# Fitting an antibody to the sensor protein CitS

The surface this antibody Fv covers on CitS, a sensor protein from Halalkalibacterium halodurans, is a stretch of beta strands and their bordering loops, with hydrophobic side chains set among acidic ones. All structures and binding effects described here come from computational prediction, not from experiment.

Target: AQTHEFSNKLNTISGFLQLGKIDEAVDFIQKERKIQQEWIHFFIERVNDPTVSAVLLGKISQAQELGIDVDIDPSSQLLTPLQERQQELLVTMIGNLLENAFDALLASGIENKKIYISFTDMGDDFIFEVEDNGPGIPPQLMESIFEEGFSTKEGTHRGFGLALVKKAVHELGGAIFLEEGELGGACFVLTIPKHE

Starting Fv: VH: EVQLVESGGGLVQPGGSLRLSCAASGFTFSNYHIHWVRQAPGKGLEWVARISWSGGYTRYADSVKGRFTISADTSKNTAYLQMNSLRAEDTAVYYCARGGFRYPLDYWGQGTLVTVSS VL: DIQMTQSPSSLSASVGDRVTITCRASQSIYSYVAWYQQKPGKAPKLLIYAASSLQSGVPSRFSGSRSGTDFTLTISSLQPEDFATYYCQQYYSWPLTFGQGTKVEIK

Computed backbone of the complex, before any changes:
């Protein structure tokens, strides 16, 4: 995921340059540099995994392009080393949860689209939360949203992302569920035991 | 040295208002949550409210929702608890404490007494 | 709301005794339990976090443990400065909730 995101940014820069759109290329680089500078300080101090940092940074950049404001709880931390498989699956799960939030917000029509991310390694489990200020999940759908192929509308949102997250977290011995969040939309919580 | 100092307590009539302050020093205020926890005389601890500085995200105990407002001023490293429509059962020592996302209340102030009485 | 049922509400003990205080959560809270000590007229002081982690500066005679939703604070050999009220607290879910407290008194 990180490699694809980086390659896409390089291709965008190259495309602007090949089309002779120098000002657009410069603006794109400056935006990406500013985003990295604003978040690099946080990630250096709070996240001891460069792959997780890269996924979060890439998704923050993507959210900005979509007009979605992303906040990370400043007390969040991930300083405990991840095992290789934990890292691989966590990156996938974070990406899919954020894409799910993007899709829900873009379909919602609300004006001030917002995502709030929180995570901790203080206990026996890693905990990650991703929440949005979108429409939320009706209670009658709460079990169904994790099933393969689930869609909230006839053919919209092919439901593979959340099913993939559930399968991935189960492989790590963890769980995914919904809680009431800060923003009034969906709040997905991942719990992953540090040790099996 | 991490310090939290509460002020603004006092005697107030029922239905009145009072604003508490929690001055923080010795840590980067914006990297944590600030909580208010109260303790009625001779009773246990009751969590009241929390603010997460960066987004201004707030949570309240049901007993104070709609009457109390937590806020923060990062330029002064200070959190506030605005208490309106005070009742006798709000009488307590009010502590501020430092916390975070699933993070313990690791440092507490000395508390400030609020007495709501005719 | 997650209820923290703490027992006993009080106990009498002598210096040197082993003291055990328990706390039961009404649902899973993983290891997100803290234990606080409070002396009269003073603010609570964090002793244990994450169910079993000892806060910096806290004597090693204090320990915490977890079995499912049951949590225990143990003082291995009670000292004169340990006579106080002790509270458990969950910090997994909002609202944050405390046990009702355990007063440890001189026998």
């Amino acid at each position: 995921a990180q490699t694809h995101e980086f390659s896409n940014k390089l291709n965008t820069i190259s495309g602007f340059l090949q089309l002779g759109k120098i000002d657009e290329a410069v603006d794109f680089i400056q935006k990406e540099r500013k985003i990295q500078q604003e978040w690099i300080h946080f990630f250096i101090e709070r996240v001891n995994d460069p792959t997780v940092s890269a996924v979060l940074l890439g998704k923050i950049s993507q959210a900005q392009e979509l007009g979605i404001d992303v906040d990370i709880d400043p007390s969040s931390q991930l300083l405990t080393p991840l095992q290789e498989r934990q890292q691989e699956l966590l990156v996938t799960m974070i990406g899919n949860l954020l894409e799910n939030a993007f899709d829900a917000l873009l379909a919602s029509g609300i004006e001030n689209k917002k995502i709030y991310i929180s995570f901790t390694d203080m206990g026996d489990d890693f905990i990650f939360e991703v929440e949005d200020n979108g429409p939320g999940i009706p209670p009658q759908l709460m079990e169904s949203i994790f099933e393969e192929g689930f869609s909230t509308k006839e053919g919209t949102h092919r439901g593979f992302g959340l099913a993939l997250v559930k399968k991935a977290v189960h492989e790590l011995g963890g769980a995914i569920f919904l809680e009431e969040g800060e923003l009034g939309g969906a709040c997905f919580v991942l719990t992953i035991p540090k040790h099996e | 040295e991490v310090q939290l100092v509460e002020s603004g307590g006092g005697l107030v009539q029922p239905g009145g208002s009072l604003r508490l302050s929690c001055a923080a020093s010795g840590f980067t205020f914006s990297n944590y949550h600030i909580h208010w926890v109260r303790q009625a005389p001779g009773k246990g601890l009751e969590w009241v409210a929390r603010i997460s500085w960066s987004g201004g995200y707030t949570r309240y105990a049901d007993s104070v929702k709609g009457r109390f407002t937590i806020s923060a001023d990062t330029s002064k490293n200070t959190a506030y608890l605005q208490m309106n429509s005070l009742r006798a059962e709000d009488t307590a020592v009010y502590y501020c404490a430092r916390g975070g996302f699933r993070y313990p209340l690791d440092y507490w102030g000395q508390g400030t007494l609020v007495t709501v009485s005719s | 709301d997650i209820q923290m049922t703490q027992s006993p509400s009080s106990l009498s003990a002598s210096v040197g005794d082993r003291v055990t205080i328990t706390c039961r959560a009404s649902q899973s809270i993983y290891s997100y339990v803290a234990w606080y000590q409070q002396k009269p007229g003073k603010a609570p002081k964090l002793l244990i976090y994450a169910a079993s982690s000892l806060q910096s500066g806290v004597p090693s005679r204090f320990s915490g443990s977890r079995s499912g939703t049951d949590f225990t604070l143990t003082i291995s050999s009670l000292q004169p400065e340990d006579f106080a009220t002790y509270y458990c607290q969950q910090y997994y879910s909002w609202p944050l909730t405390f046990g009702q407290g355990t007063k440890v008194e001189i026998k």

Binder residues carry the prefix VH or VL, and unprefixed residues belong to the target. Numbering is sequential along each chain, without an antibody scheme. Each step modifies the current lead, the best design so far, and is compared with it.

## The aspartate loops and the rim

Q: VH H33 hydrogen-bonds to D73, VL S31 bonds to the D124 backbone, and VL Q55 has no stable contact. What follows from VH H33→A, VL S31→K and VL Q55→E?

A: Predicted binding is far weaker, and the starting design stays. The Fv cannot be placed reliably. Lost hydrogen bonds are a plausible cause, but no single substitution can be blamed.

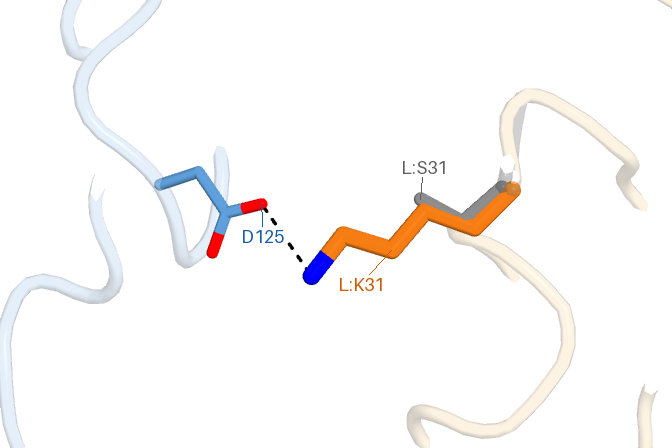
VL S31→K near D125, with the old binder overlaid on the new pose (old side chain gray, new orange, target blue). The close-ups each come from a single predicted structure, whose polar contacts are dashed; the text follows the consensus of the predictions, so the two can differ.

Q: VH G55 grazes D71, VH Y103 rests on M122, and VL S53 has no regular partner. How do VH G55→H, VH Y103→W and VL S53→R fare?

A: The variant is probably inferior by the score and is dropped. VH H55 meets D71 and Y116, and VH W103 spans S75, Q77 and M122. VL R53 lies near K194, where repulsion might offset those gains.

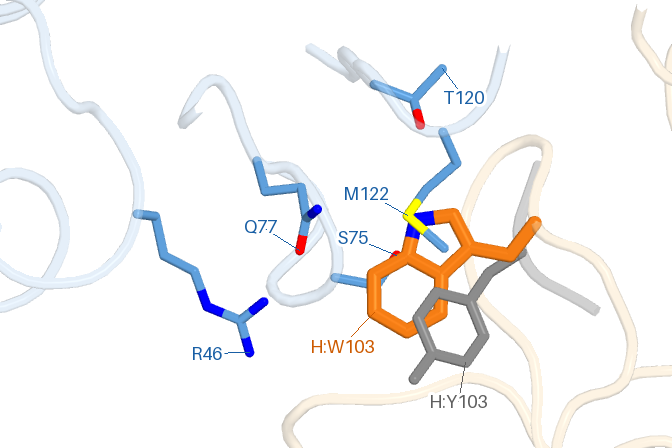
VH Y103→W with S75, Q77 and M122.

Q: VH S54 lies against P74. What if VH S54→R joins VH H33→A, at the D73 contact, and the peripheral VL Q55→E?

A: This scores far below the current lead and is discarded. VH R54 reaches W39 and D71, but VH A33 and VL E55 hold nothing, and VH R50 switches its salt bridge from E182 to D73. Both sets containing VH H33→A fare badly, suggesting that the histidine matters, although they also share VL Q55→E.

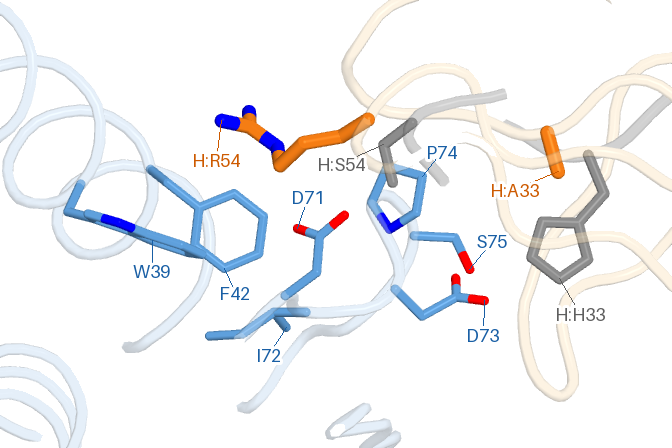
VH S54→R and VH H33→A with W39, D71, D73 and P74.

Q: Neither VH W53 nor VL S53 touches the target consistently. What do VH W53→P and VL S53→R do?

A: The pair is predicted to improve binding and is kept. VH P53 makes no stable contact and VL R53 sits near the like-charged K194, so the contacts do not explain the gain. Proline might help set the shape of CDR-H2.

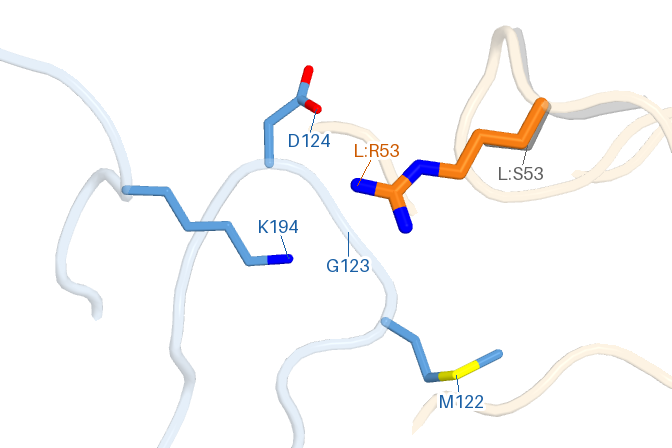
VL S53→R with M122, D124 and K194.

## The strand face and the CDR3 loops

Q: VH L105, VL S93 and VL L96 all lack lasting target contacts. What comes of VH L105→F, VL S93→Y and VL L96→R?

A: The design scores slightly above the current lead and replaces it. Of the new residues, only VL Y93 reaches the target, brushing E179. Elsewhere, VH R59 loses its bond to the E180 backbone and VH R102 leaves T120, so any benefit may be indirect.

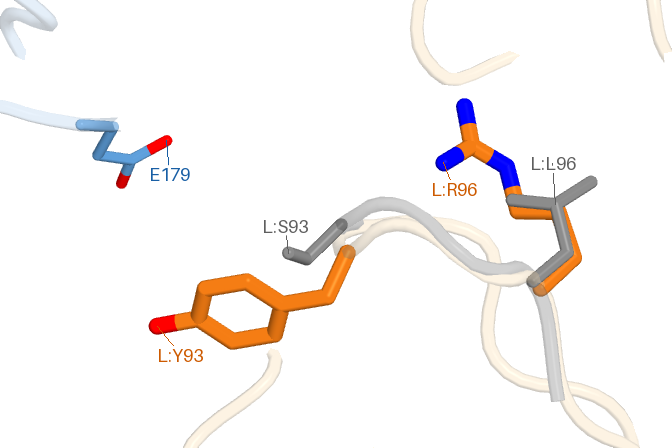
VL S93→Y and VL L96→R with E179.

Q: VL Y32 lies across T120, M122, G123 and I127 and bonds to the G123 and D125 backbones. VH G100 skims S75, and VL A50 skims M122 and G123. How do VH G100→Q, VL Y32→T and VL A50→L perform?

A: They are computed to be highly unfavorable and are dropped. No reliable binding arrangement emerges. Threonine probably cannot cover the ring's footprint, and the larger residues may crowd the interface, but these effects cannot be separated.

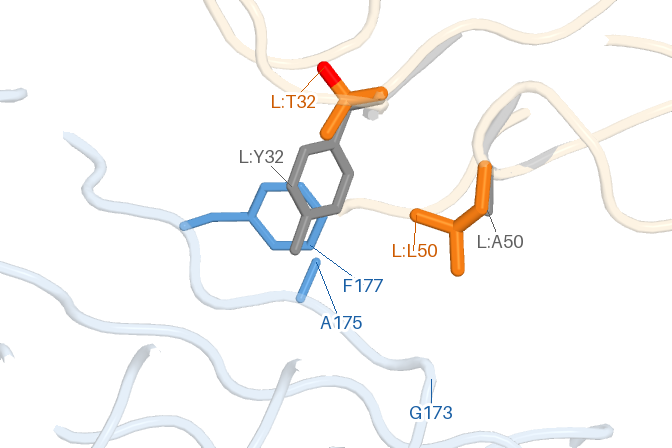
VL Y32→T and VL A50→L with G173, A175 and F177, the old binder overlaid on the new pose.

Q: VH F101 covers S118 through T120, I127 and E129, and like VH N31 it bonds to S75 through its backbone. VH R102 forms salt bridges with E129 and E179, VL Y30 touches D125 and T191, and VL Y92 touches I127. What about VH N31→L, VH F101→H, VH R102→F, VL Y30→S and VL Y92→V?

A: The set is predicted to impair binding and is not kept. The Fv shifts: VH F102 takes the strand patch, VH H101 moves toward D73 and Y116, and VL S30 bonds to D125. Losing the VH R102 salt bridges, along with that between VH R50 and E182, may outweigh the new contacts.

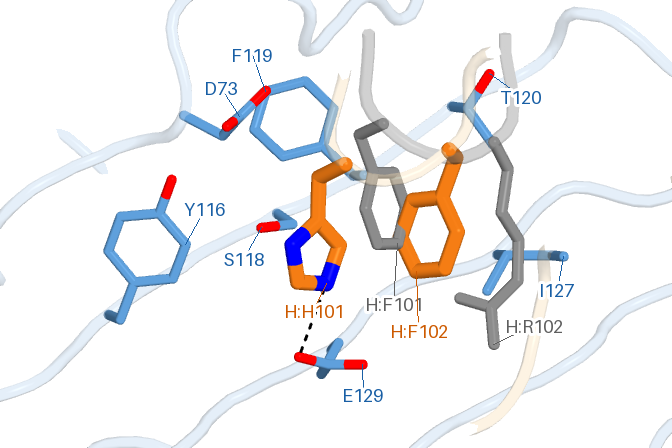
VH F101→H and VH R102→F with D73, Y116, S118, I127 and E129.

Q: VH Y103 rests on M122 and VL R53 neighbors K194, while VH Y107, VL Q55 and VL Y91 have no regular partners. What results from VH Y103→W, VH Y107→S, VL R53→S, VL Q55→E and VL Y91→H?

A: Predicted binding is stronger, and all five are carried forward. VH W103 touches both S75 and M122, VL H91 grazes M122, and VL A50 settles against it. Better enclosure of the methionine and relief of repulsion near K194 could both contribute.

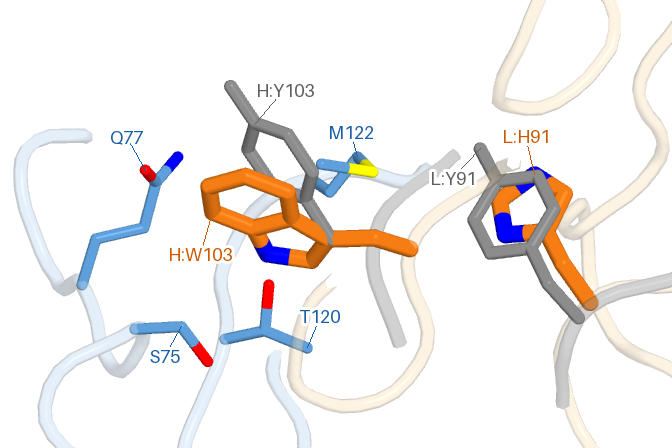
VH Y103→W and VL Y91→H with S75 and M122.

## Between P74 and the M122 loop

Q: VH N31 now leans on P74, and VH G55 has no stable contact. Do VH N31→D and VH G55→H change anything?

A: The score is about level, so the current lead stands. VH H55 gains D71 and Y116, but VH D31 only skims R46, P74 and S75, and VH S54 leaves P74. Gains and losses may cancel.

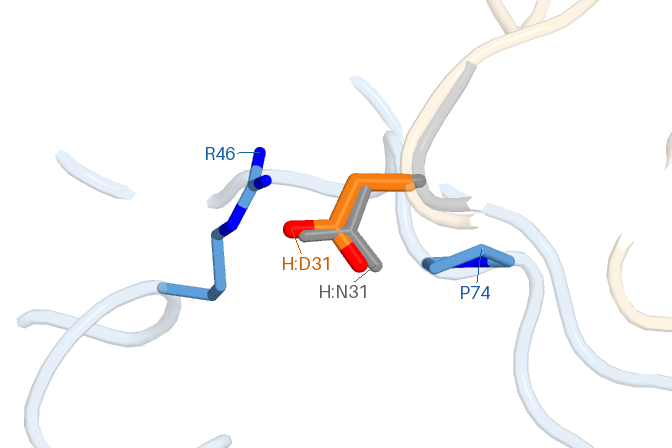
VH N31→D with R46 and P74.

Q: VL A50 sits against M122, VL S53 has no partner, and VL Y93 brushes E179. What is the effect of VL A50→D, VL S53→R and VL Y93→S?

A: The variant is far inferior by the score and is discarded. VL D50 bonds to the D124 backbone but brings its negative charge close to that aspartate, VL R53 again neighbors K194, and VL Y32 loses T120. Since an earlier lead tolerated VL R53, the new aspartate is the likelier culprit.

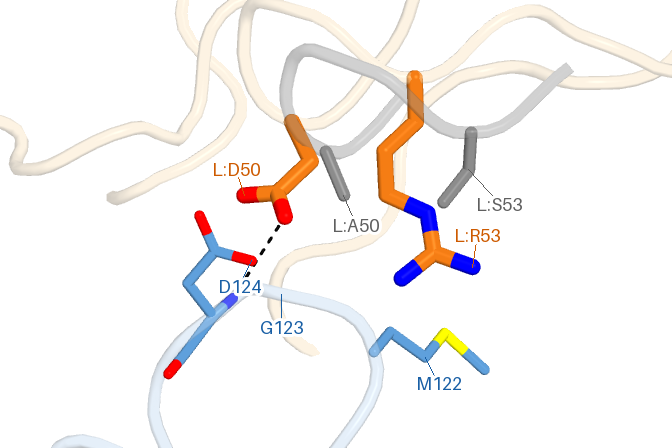
VL A50→D and VL S53→R with M122, G123 and D124.

Q: What does VL S53→H do alone, replacing a serine with no lasting contact?

A: Predicted binding is essentially unchanged, and serine stays. The histidine only grazes M122, probably too lightly to matter.

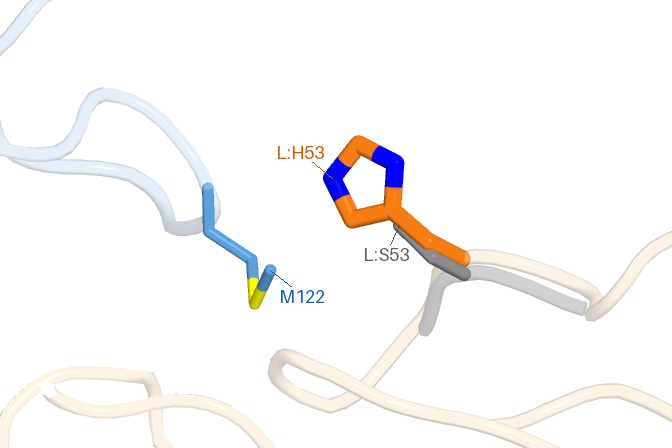
VL S53→H beside M122.

Q: VH F101 covers the strand patch, VH N31 touches P74, and VH G55 lacks a partner. How does VH F101→Y fare together with VH N31→D and VH G55→H?

A: The design is slightly superior by the score and becomes the current lead. VH Y101 keeps the ring's contacts and adds a hydrogen bond to E129. VH D31 rests on P74, and VH H55 on D71 and Y116. Those two substitutions were neutral as a pair, so the tyrosine hydroxyl probably supplies the gain.

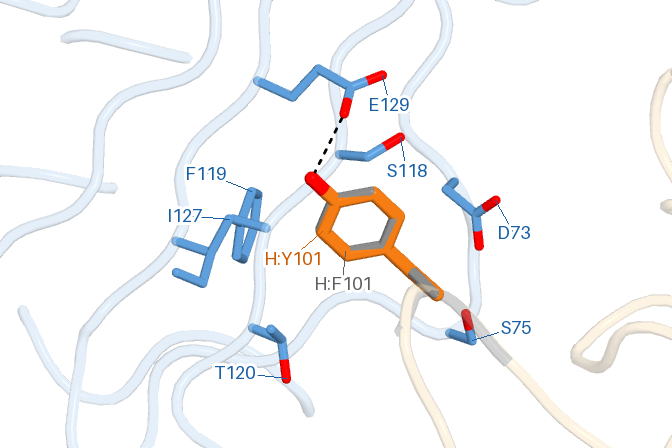
VH F101→Y with S118, F119, T120, I127 and E129.

## The CDR1 loops and the outer edges

Q: VL S28 and VL S53 lack stable contacts, and VL Y93 lightly touches E179. Where do VL S28→R, VL S53→H and VL Y93→S leave the design?

A: It scores about even with the current lead and is not adopted. VL R28 brushes F177, VL H53 brushes M122, VL S93 loses touch with E179, and VL Y30 gains a bond to T191. These peripheral changes seem to count for little overall.

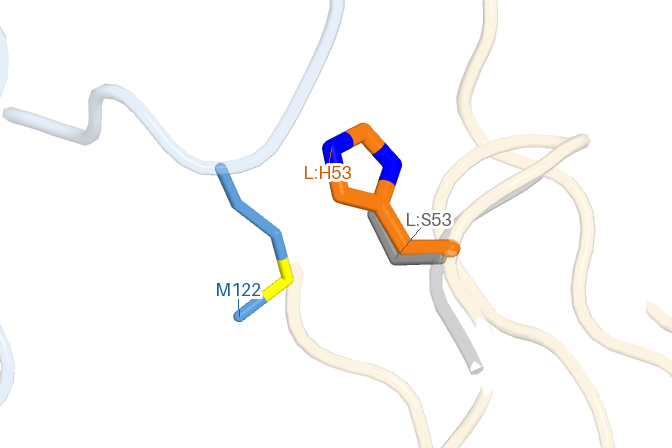
VL S53→H with M122.

Q: VH D31 rests on P74. What happens with VH D31→W?

A: The change is computed to be roughly neutral, and aspartate remains. Tryptophan reaches H41, E45 and R46, and its backbone bonds to that of S75. However, VH R59 loses its E180 bond and VL R66 its salt bridge to D124, which may cancel the benefit.

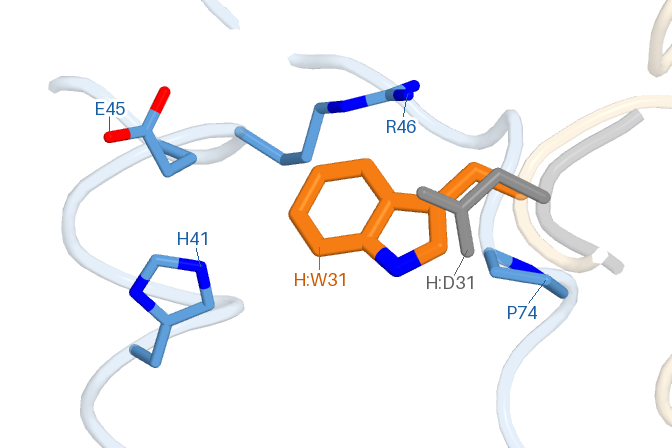
VH D31→W with H41, E45, R46 and P74.

Q: With VL S53 unengaged and VL Y93 grazing E179, how do VL S53→K and VL Y93→S compare?

A: Predicted binding hardly moves, and neither is kept. VL K53 bonds to the M122 backbone but approaches the positive K194, possibly an even trade. VL S93 has no stable contact.

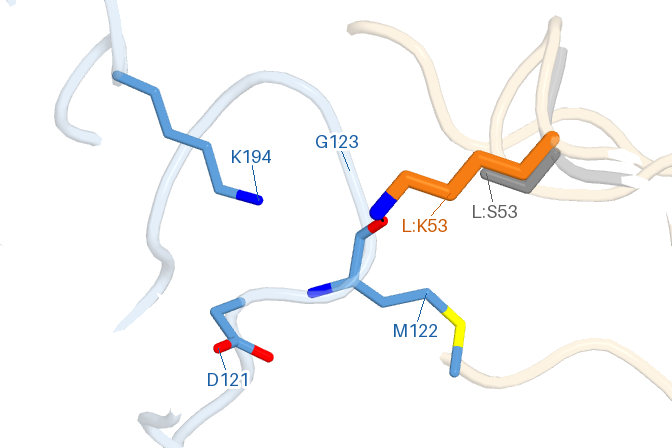
VL S53→K with M122 and K194.

Q: VH T58 skims E182, and VL Y30 lies against T191. What do VH T58→N and VL Y30→K bring?

A: The score is much the same, and the current lead is retained. Both replacements keep those contacts, though VL Y32 loses its bond to the D125 backbone. Lysine's hydrocarbon stem may stand in for the ring.

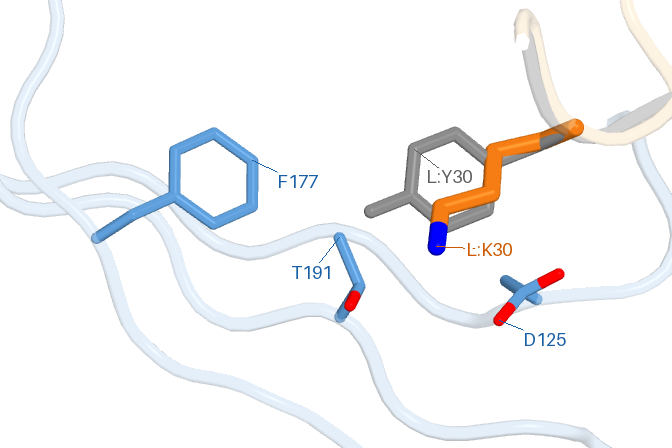
VL Y30→K with D125, F177 and T191.

## The interface as a whole

The best design is the one that introduced VH F101→Y. It also carries VH N31→D, VH W53→P, VH G55→H, VH Y103→W, VH L105→F, VH Y107→S, VL Q55→E, VL Y91→H, VL S93→Y and VL L96→R. It scores far above the start, and its interface is predicted with confidence.

Final Fv: VH: EVQLVESGGGLVQPGGSLRLSCAASGFTFSDYHIHWVRQAPGKGLEWVARISPSHGYTRYADSVKGRFTISADTSKNTAYLQMNSLRAEDTAVYYCARGGYRWPFDSWGQGTLVTVSS VL: DIQMTQSPSSLSASVGDRVTITCRASQSIYSYVAWYQQKPGKAPKLLIYAASSLESGVPSRFSGSRSGTDFTLTISSLQPEDFATYYCQQHYYWPRTFGQGTKVEIK

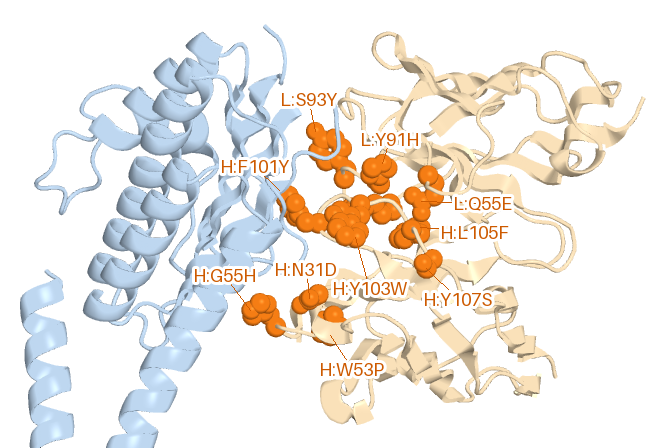
The final complex, with the target pale blue, the binder pale orange and side chains that differ from the start as orange spheres.

The predictions favor an aromatic center: VH Y101 on the strand face with its hydroxyl bonded to E129, VL Y32 against T120, I127 and the adjoining loop backbone, and a large ring such as VH W103 beside M122. Around it, the favored designs keep positive side chains opposite target acids, with VH R102 at E129 and E179, VH R50 and VH R59 at E182, and VL R66 at D124. They also keep VH Y57 against Y116 and L183, hydrogen bonds from VH H33 to D73 and from VL S31 to the D124 backbone, and the small VL A50.

The predictions disfavor sets that shrink VH H33 or VL Y32, remove the charge of VH R102, or place an acid beside D124, although none of these changes was tested alone. Edge positions such as VH 31, VL 30 and VL 53 accept varied side chains, but extra contact there brings little predicted gain.